# Changing a minibinder against dual specificity protein phosphatase 1

The target is dual specificity protein phosphatase 1 from malvids: MISNFTVPKSDESPLALSQNQRSSSSSSSWIAPDQAIRQDPDTENKDLLVRESCGSQERKEKLEYFIQAMAHFDKSIEVQIQALQNLKKSLTECVDKDKDPCKIEEGLFLGSVGAANNKDALKHLNVTHVLIVASILKPAYPDDFMYKVITVPDKVDTNIREYFDECFEFIDEAKRLGGGVLVHCFIGKSRSVTIVVAYLMKKHGMSLSQALEHVKSQRPQASPNSGFISQLEDYEKFLQGGGVSQ

The starting binder is: SFSREDLRTLARTSVKLILQLPPKQGELLFYMIMEYQMAGMTKRDFKTYKQFFKEVAKENGLKVEIN

Predicted starting complex, target first:
């Protein structure tokens, strides 16, 4: 089947590469990309270890490490093909198995692109507004719902905090009009969750821990990236100080 | 960086995966792939990848507008 669509221009630096996805804990674990691209344990590096220099155990270890780094950095074509296949798998899982909006409170729902493409469920729940929090997504049903699009990637260095107030106004508008809002991104784990958590903190005086626990009770996969968690922590301090700098 | 042959292979793989889906899902996957490739490539490689994508899409009957 053939469809028409436009490739978005890119003005952003090509950053979202998995490296640097470190939570603030000092673990030596993985450097995972945002989009669930697996950090496979690297292949057994071995062949280049045959360089046999006398007294060279340290040089062999350095060479082996360098080769491993080059293999990961080079992003062999097989790894990249698998990553594309994983993107397709993630999308189909959302559309097939993650189709129902999660109710956070009266008039506030959270989900993935699967919920965003489930028009009948949205209508049944009296959703009237859809808040998209993703760098590249279009309204699925622009004639049926009021849309707001916040164009941000799911990256630790993205300033998502600057969009909180306009998102809250959009959510409050939907409720005032007697409807509800779906807040979503692609996977429904990080960007959209961050907005909803911030809303609960601002509107109900919840701590970050309370708000995140509540969201996870309705959507267990909720897991904002570490940069968004840091911004939510700063936002908590801001709200405790009466909304002005301390 | 990627070789030109690798960029062409990624473009072919991208178009193939998109065409395996119903049109609406294919459009969504297209956007996911573009975001992923943009983040994982230099600007030069991404420009070349986009050109190969456009060529491969045309060869396979996928109509796209790419800037």
């Amino acid at each position: 089947m053939i469809s028409n669509f436009t490739v978005p221009k890119s003005d952003e630096s090509p950053l979202a590469l998995s490296q640097n996805q470190r939570s603030s804990s000092s673990s030596s674990s993985w450097i995972a990309p945002d989009q669930a691209i697996r950090q496979d344990p690297d292949t057994e590096n071995k062949d280049l270890l045959v360089r046999e220099s006398c007294g060279s155990q340290e040089r062999k270890e350095k060479l082996e490490y360098f080769i491993q780094a080059m293999a990961h950095f080079d992003k062999s074509i097989e790894v990249q093909i698998q990553a594309l296949q994983n993107l397709k798998k993630s999308l189909t899982e959302c559309v097939d198995k993650d189709k129902d909006p999660c109710k956070i409170e009266e008039g506030l729902f959270l989900g993935s692109v699967g919920a965003a493409n489930n028009k009948d469920a949205l209508k049944h729940l009296n959703v009237t507004h859809v808040l998209i929090v993703a760098s590249i997504l279009k309204p699925a049903y622009p004639d049926d719902f009021m849309y707001k699009v916040i164009t941000v990637p799911d990256k630790v260095d993205t300033n998502i905090r600057e969009y909180f107030d306009e998102c809250f106004e959009f959510i409050d508008e939907a409720k005032r009009l007697g409807g509800g809002v779906l807040v979503h991104c692609f996977i429904g784990k990080s960007r959209s969750v961050t907005i909803v958590v911030a809303y609960l903190m601002k509107k109900h005086g919840m701590s970050l821990s309370q708000a995140l626990e509540h969201v996870k009770s309705q959507r267990p996969q909720a897991s904002p990236n570490s940069g968004f968690i840091s911004q939510l922590e700063d936002y908590e301090k801001f709200l405790q100080g009466g909304g002005v700098s301390q | 960086s990627f070789s030109r042959e690798d960029l062409r292979t990624l473009a072919r793989t991208s178009v193939k995966l998109i065409l395996q889906l119903p049109p609406k899902q294919g459009e969504l996957l297209f956007y996911m792939i573009m975001e992923y490739q943009m983040a994982g490539m230099t600007k030069r490689d991404f420009k070349t990848y986009k050109q190969f994508f456009k060529e491969v899409a045309k060869e396979n009957g996928l109509k796209v507008e790419i800037n």

All structures and binding outcomes here are computed predictions, not laboratory measurements.

## Step 1: Threonine in place of Asp6, isoleucine in place of Gln25, glycine in place of Leu28

Is predicted binding up, down or flat after these changes to the binder?

Result: Flat, so the starting design remains the parent, the best design so far. Thr6 still touches target Ile77. Gly28 gives up leucine's packing against target Leu91 and Val113, while Ile25 keeps target Val95 and adds Leu91, perhaps compensating.

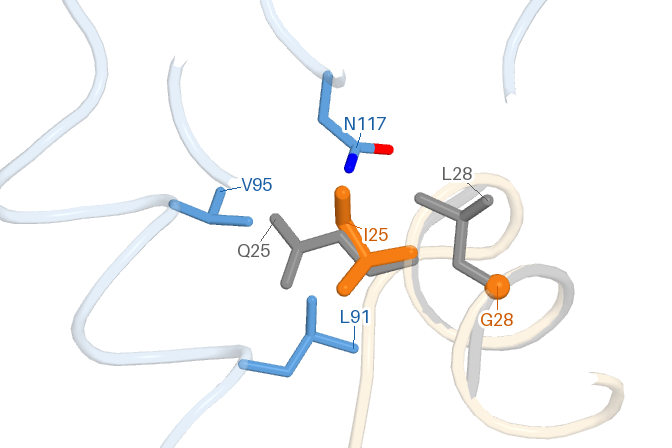
Isoleucine in place of Gln25 and glycine in place of Leu28, with old side chains gray, new ones orange, and target Leu91, Val95 and Asn117 blue. Each close-up shows one of several predicted models, with close polar atoms joined by dashes; the text goes by what most predictions agree on, which may be fewer bonds.

## Step 2: Phenylalanine in place of Met38

How would binding shift if the binder took on this change?

Result: It would probably strengthen, and this variant becomes the parent. Met38, in the binder's second helix, only grazes target Ser10. In a shifted pose, Phe38 lies against target Gln80 and Leu84, and binder Leu10 gains target Ile81 and Leu84. The ring plausibly improves hydrophobic packing along this target helix.

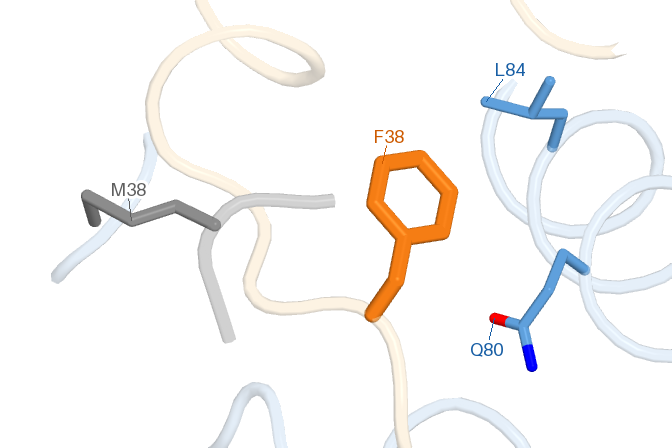
Phenylalanine in place of Met38, with target Gln80 and Leu84.

## Step 3: Lysine in place of Gly40, leucine in place of Glu65

Is binding predicted to be better, or not?

Result: It is worse, and the parent stays. Lys40 hardly reaches target Gln80. Binder position 65 trades hydrogen bonds with target Ser3 and Asn4 for backbone bonds with Phe5 and Val7. Binder Leu10 loses target Ile81 and Leu84, which may outweigh new packing elsewhere.

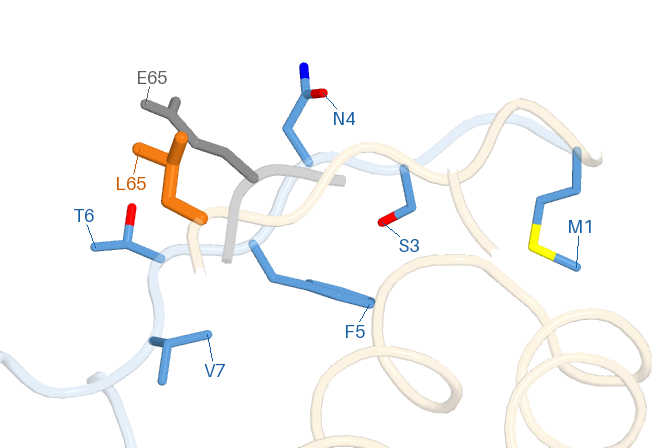
Leucine in place of Glu65, with target Ser3, Asn4, Phe5 and Val7.

## Step 4: Glycine in place of Lys24, glutamate in place of Leu29

How does this variant stack up against the parent on predicted binding?

Result: Far behind, so it is dropped. In the parent, Lys24 hydrogen-bonds to the backbone of target Ala140, and Leu29 rests against target Leu87 and Lys88. The variant cannot be placed reliably, so its contacts are unknown. Glycine may loosen the helix, and burying glutamate could be costly.

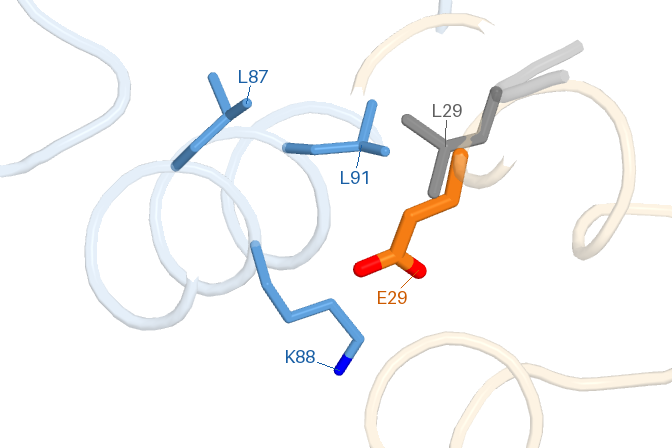
Glutamate in place of Leu29, with target Leu87, Lys88 and Leu91.

## Step 5: Methionine in place of Tyr31, phenylalanine in place of Gln37, aspartate in place of Glu65

Is this variant expected to be affinity-enhancing, affinity-reducing or neutral?

Result: Strongly affinity-reducing in the prediction, so the parent stays. Binder position 31 moves from target Ile2 and Lys138 to Ile136, Phe37 gains target Phe73 and Leu84, and Asp65 pairs with the target backbone at Phe5 and Val7. Binder Leu10 again loses packing, but no single change can be blamed.

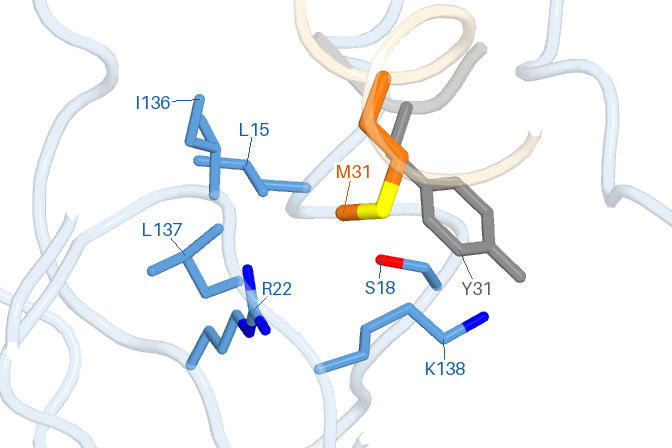
Methionine in place of Tyr31, with target Ile136, Leu137 and Lys138.

## Step 6: Leucine in place of Met32, isoleucine in place of Leu62, aspartate in place of Glu65

How would you characterize the binding outcome?

Result: Predicted binding is impaired, and the changes are dropped. Met32 reaches target Leu87, Leu91, Ile136, Leu137 and Phe186, whereas Leu32 keeps only Phe186. Methionine's longer, flexible chain may fit this hydrophobic patch better, though binder positions 62 and 65 also lose hold of the target's N-terminal loop.

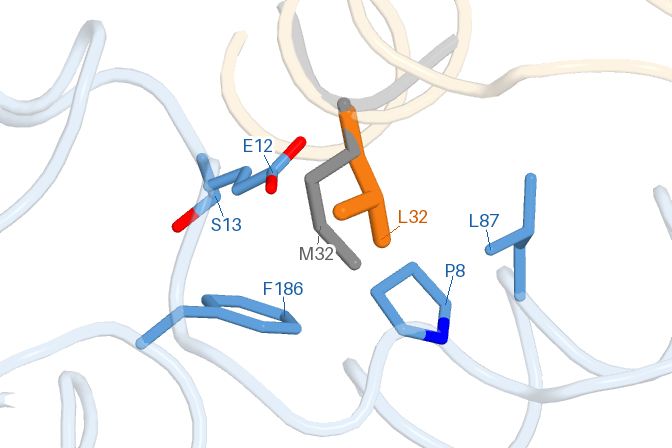
Leucine in place of Met32, with target Pro8, Leu87 and Phe186.

## Step 7: Leucine in place of Ile66

Up, down or flat: where does predicted binding go?

Result: Down, so Ile66 stays. Neither side chain touches the target consistently, so local contacts do not explain the result. The pose shifts, separating binder Lys24 and Leu28 from their packing against target Ala140.

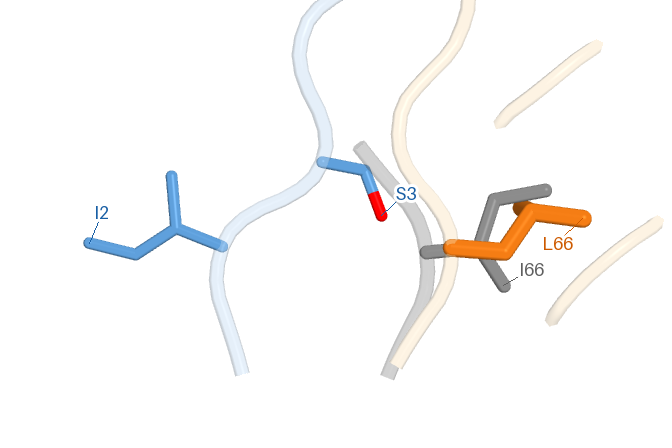
Leucine in place of Ile66, with target Ile2 and Ser3.

## Step 8: Glutamate in place of Gln20, threonine in place of Ala39, aspartate in place of Glu65

How would binding respond to these changes?

Result: It would likely weaken, and the parent stays. Glu20 turns a hydrogen bond with target Lys88 into a salt bridge, and Thr39 keeps a backbone bond to target Gln80. Asp65 loses the bonds to target Ser3 and Asn4, which, along with lost packing at target Ala140, may account for the decline.

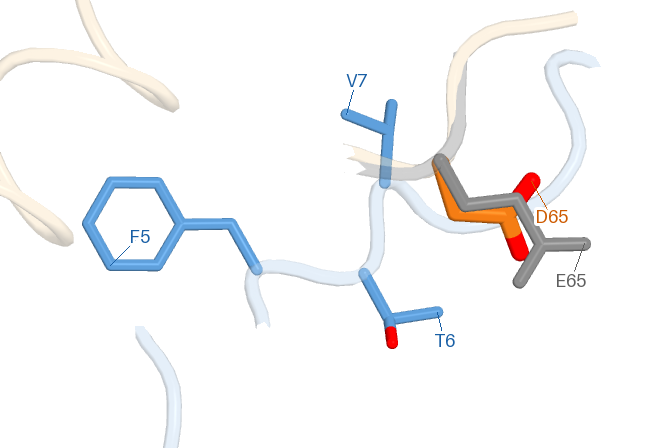
Aspartate in place of Glu65, with target Phe5, Thr6 and Val7.

## Step 9: Leucine in place of Gly40, lysine in place of Glu55, isoleucine in place of Leu62

Does modelled binding get better, or not?

Result: It gets worse, so none is kept. Leu40 gains target Lys75 and Gln80, while binder position 55 stays off the interface. Leu62 sits against target Phe5 and Val7, but Ile62 only brushes Phe5. As in step 6, isoleucine's branching near the backbone may fit poorly.

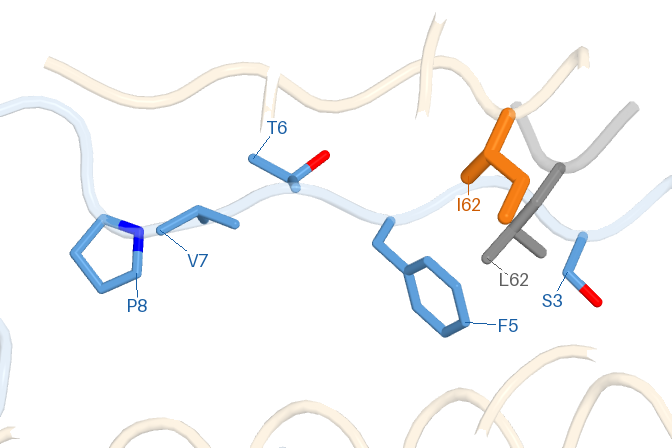
Isoleucine in place of Leu62, with target Phe5 and Val7.

## Step 10: Lysine in place of Phe2, tryptophan in place of Lys24, valine in place of Tyr36

Where does this variant stand against the parent on computed binding?

Result: Far behind, and it is discarded. Lys2 largely loses the ring's packing against target Lys75 and Gln80, and Val36 loses target Ala83. Trp24 leaves target Ala140 and Tyr141 for Val95, Val113 and Asn117. Removing the aromatic surfaces at binder positions 2 and 36 is a plausible cost.

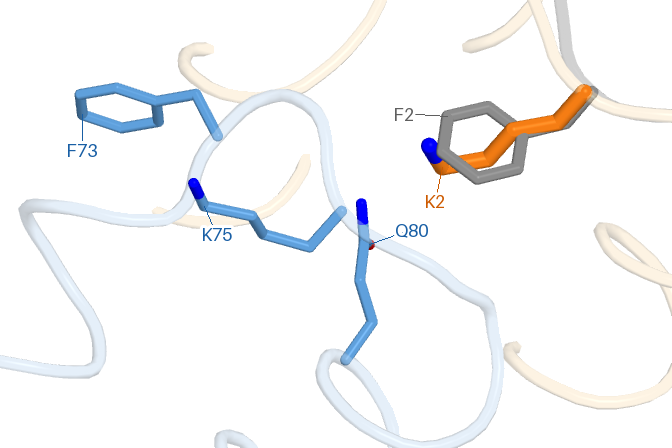
Lysine in place of Phe2, with target Phe73, Lys75 and Gln80.

## Step 11: Methionine in place of Tyr31, valine in place of Phe52

Would you class this pair as affinity-enhancing, affinity-reducing or neutral?

Result: Affinity-enhancing by prediction, and both changes enter the parent. Met31 keeps target Lys138 but loses Ile2, and binder Phe2 gains target Ile77. Position 52, in the binder's third helix, has no lasting target contact before or after. These small differences leave the gain unexplained.

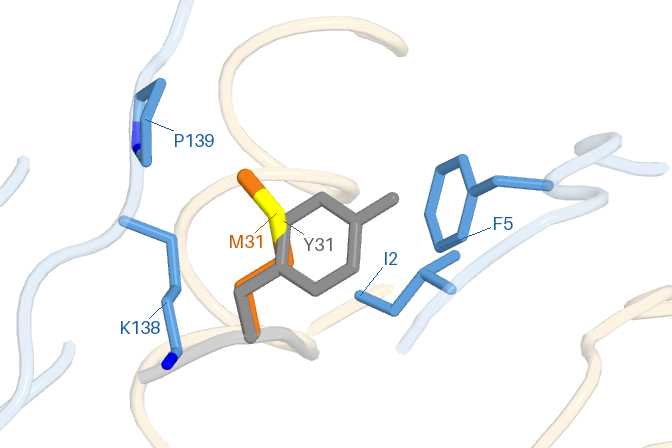
Methionine in place of Tyr31, with target Ile2, Phe5 and Lys138.

## Step 12: Aspartate in place of Glu35

What is the predicted binding outcome?

Result: Greatly impaired binding, so the parent keeps Glu35. Glutamate lies against target Ile136 and forms a salt bridge with Lys138, while aspartate merely skims Ile136. Shorter by one methylene, it apparently cannot reach the lysine in this setting.

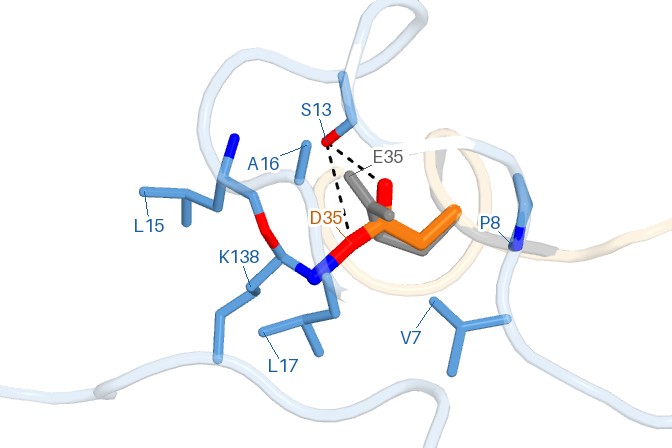
Aspartate in place of Glu35, with target Val7, Ser13 and Lys138.

## Step 13: Tyrosine in place of Met31, arginine in place of Tyr36

Is computed binding up, down or flat?

Result: Sharply down, and the parent stays. Tyr31 touches target Phe5 and Lys138. Arg36 leaves target Ala83 for Trp30 and a hydrogen bond with Gln80, and binder Phe2, Leu28 and Met32 each lose packing. A charge may suit position 36 poorly, although reversing position 31 could contribute.

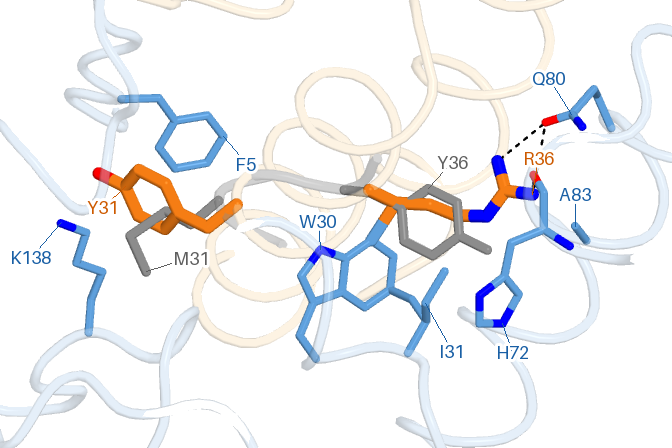
Arginine in place of Tyr36 and tyrosine in place of Met31, with target Trp30, Gln80, Ala83 and Lys138.

## Step 14: Arginine in place of Gln25, glutamine in place of Phe30, isoleucine in place of Ala39

How would binding shift with these changes?

Result: It would likely weaken greatly, so all are dropped. The binder sits in a different pose. Arg25 loses target Val95, Ile39 loses the backbone bond to target Gln80, and Gln30 abandons target Ile2 and Phe5. A polar amide is probably a poor substitute for a ring against those hydrophobic residues.

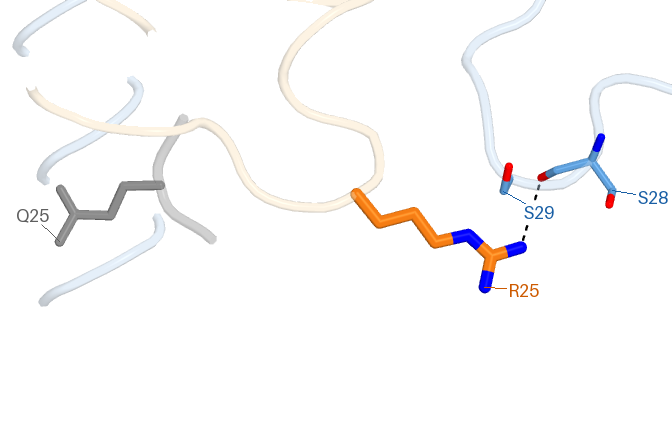
Arginine in place of Gln25, with target Ser28 and Ser29.

## Step 15: Glutamate in place of Gln20, aspartate in place of Glu35, phenylalanine in place of Gln37

Is binding expected to be better, or not?

Result: Better by prediction, and this becomes the parent. Glu20 forms a salt bridge with target Lys88. Phe37 packs against target Phe73 and Leu84, where glutamine has no stable contact. In the shifted pose, Asp35 leaves target Lys138 for a salt bridge with Arg191, hydrogen bonds with Ser135 and packing against Phe186.

Each change also appears in a losing variant (steps 5, 8 and 12), so context seems decisive. The combination may bring the short aspartate within reach of new partners.

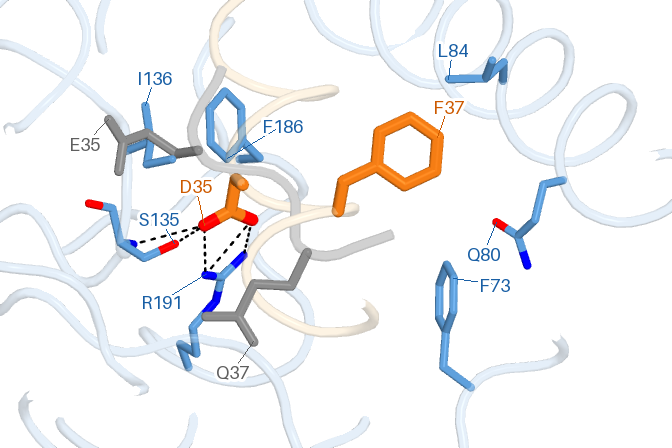
Aspartate in place of Glu35 and phenylalanine in place of Gln37, with target Phe73, Leu84, Ser135 and Arg191.

## Step 16: Tyrosine in place of Phe2, methionine in place of Glu27, leucine in place of Phe37

How does this variant compare with the parent on predicted binding?

Result: It falls behind and is not kept. Tyr2 gains a hydrogen bond to the backbone of target Lys75 but loses Phe73. Met27 forfeits the salt bridge with target Lys138, and Leu37 loses target Phe73 and Leu84. Any of these losses could matter.

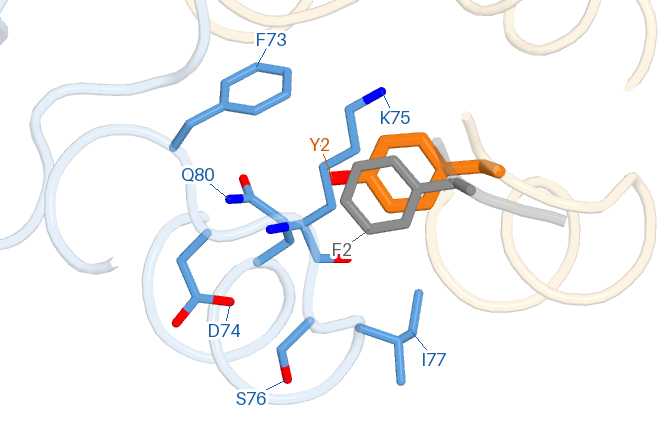
Tyrosine in place of Phe2, with target Phe73, Lys75 and Gln80.

## Step 17: Arginine in place of Asp35

Is this change affinity-enhancing, affinity-reducing or neutral in the prediction?

Result: It is predicted to reduce affinity greatly, so Asp35 stays. Arg35 still bonds to the backbone of target Ser135, but loses the salt bridge with Arg191 and lies near Lys138. Repulsion between like charges probably adds to the loss.

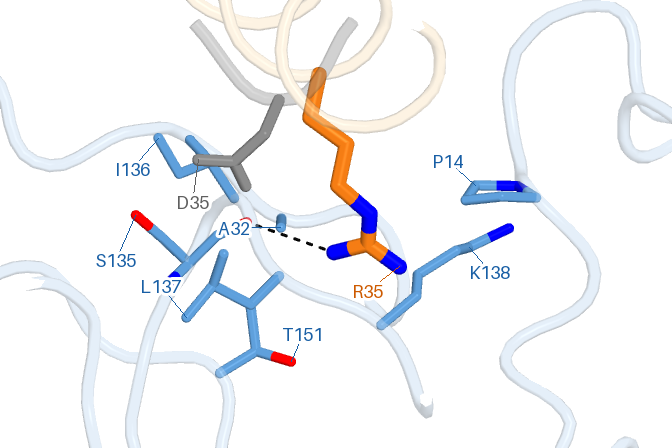
Arginine in place of Asp35, with target Ser135, Ile136 and Lys138.

## The final design

The best design comes from step 15 and is predicted to bind far better than the start. It carries Glu20, Met31, Asp35, Phe37, Phe38 and Val52.

Its sequence is: SFSREDLRTLARTSVKLILELPPKQGELLFMMIMDYFFAGMTKRDFKTYKQVFKEVAKENGLKVEIN

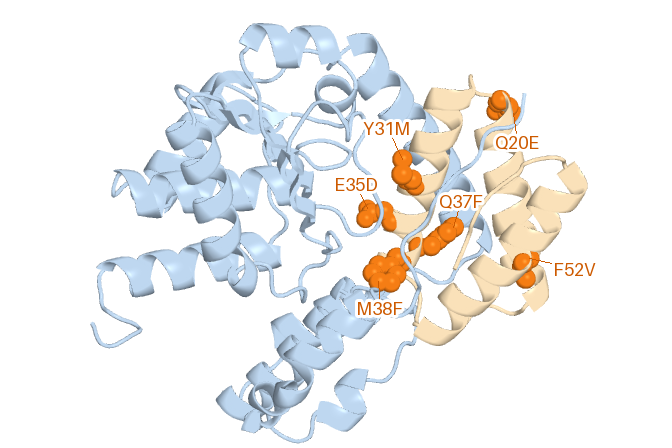
The final complex, with the target pale blue, the binder pale orange, and side chains that differ from the start as orange spheres.

## What this target wants from a binder

The predictions favor hydrophobic packing along the target helix from Ile77 to Leu91, supplied by binder Leu10, Leu17, Leu29, Ile33 and a flexible Met32. They favor aromatic rings at binder positions 2, 36 and 37, around target Phe73. Binder Phe38, the only change to help when tested alone, ends up against target Ser13, Ser135 and Ile136. The target's N-terminal loop is held by binder Phe30, Leu62, Val64 and the backbone of Glu65.

Acidic side chains are favored at binder positions 20, 27 and 35, facing target Lys88, Lys138 and Arg191 respectively, although aspartate at 35 succeeds only alongside Glu20 and Phe37.

The predictions argue against arginine at binder position 35 and leucine at 66. Less certainly, because the changes come in groups, they disfavor charge at 2, 29 or 36, a polar residue at 30, leucine at 32, isoleucine at 62, and replacing Glu65.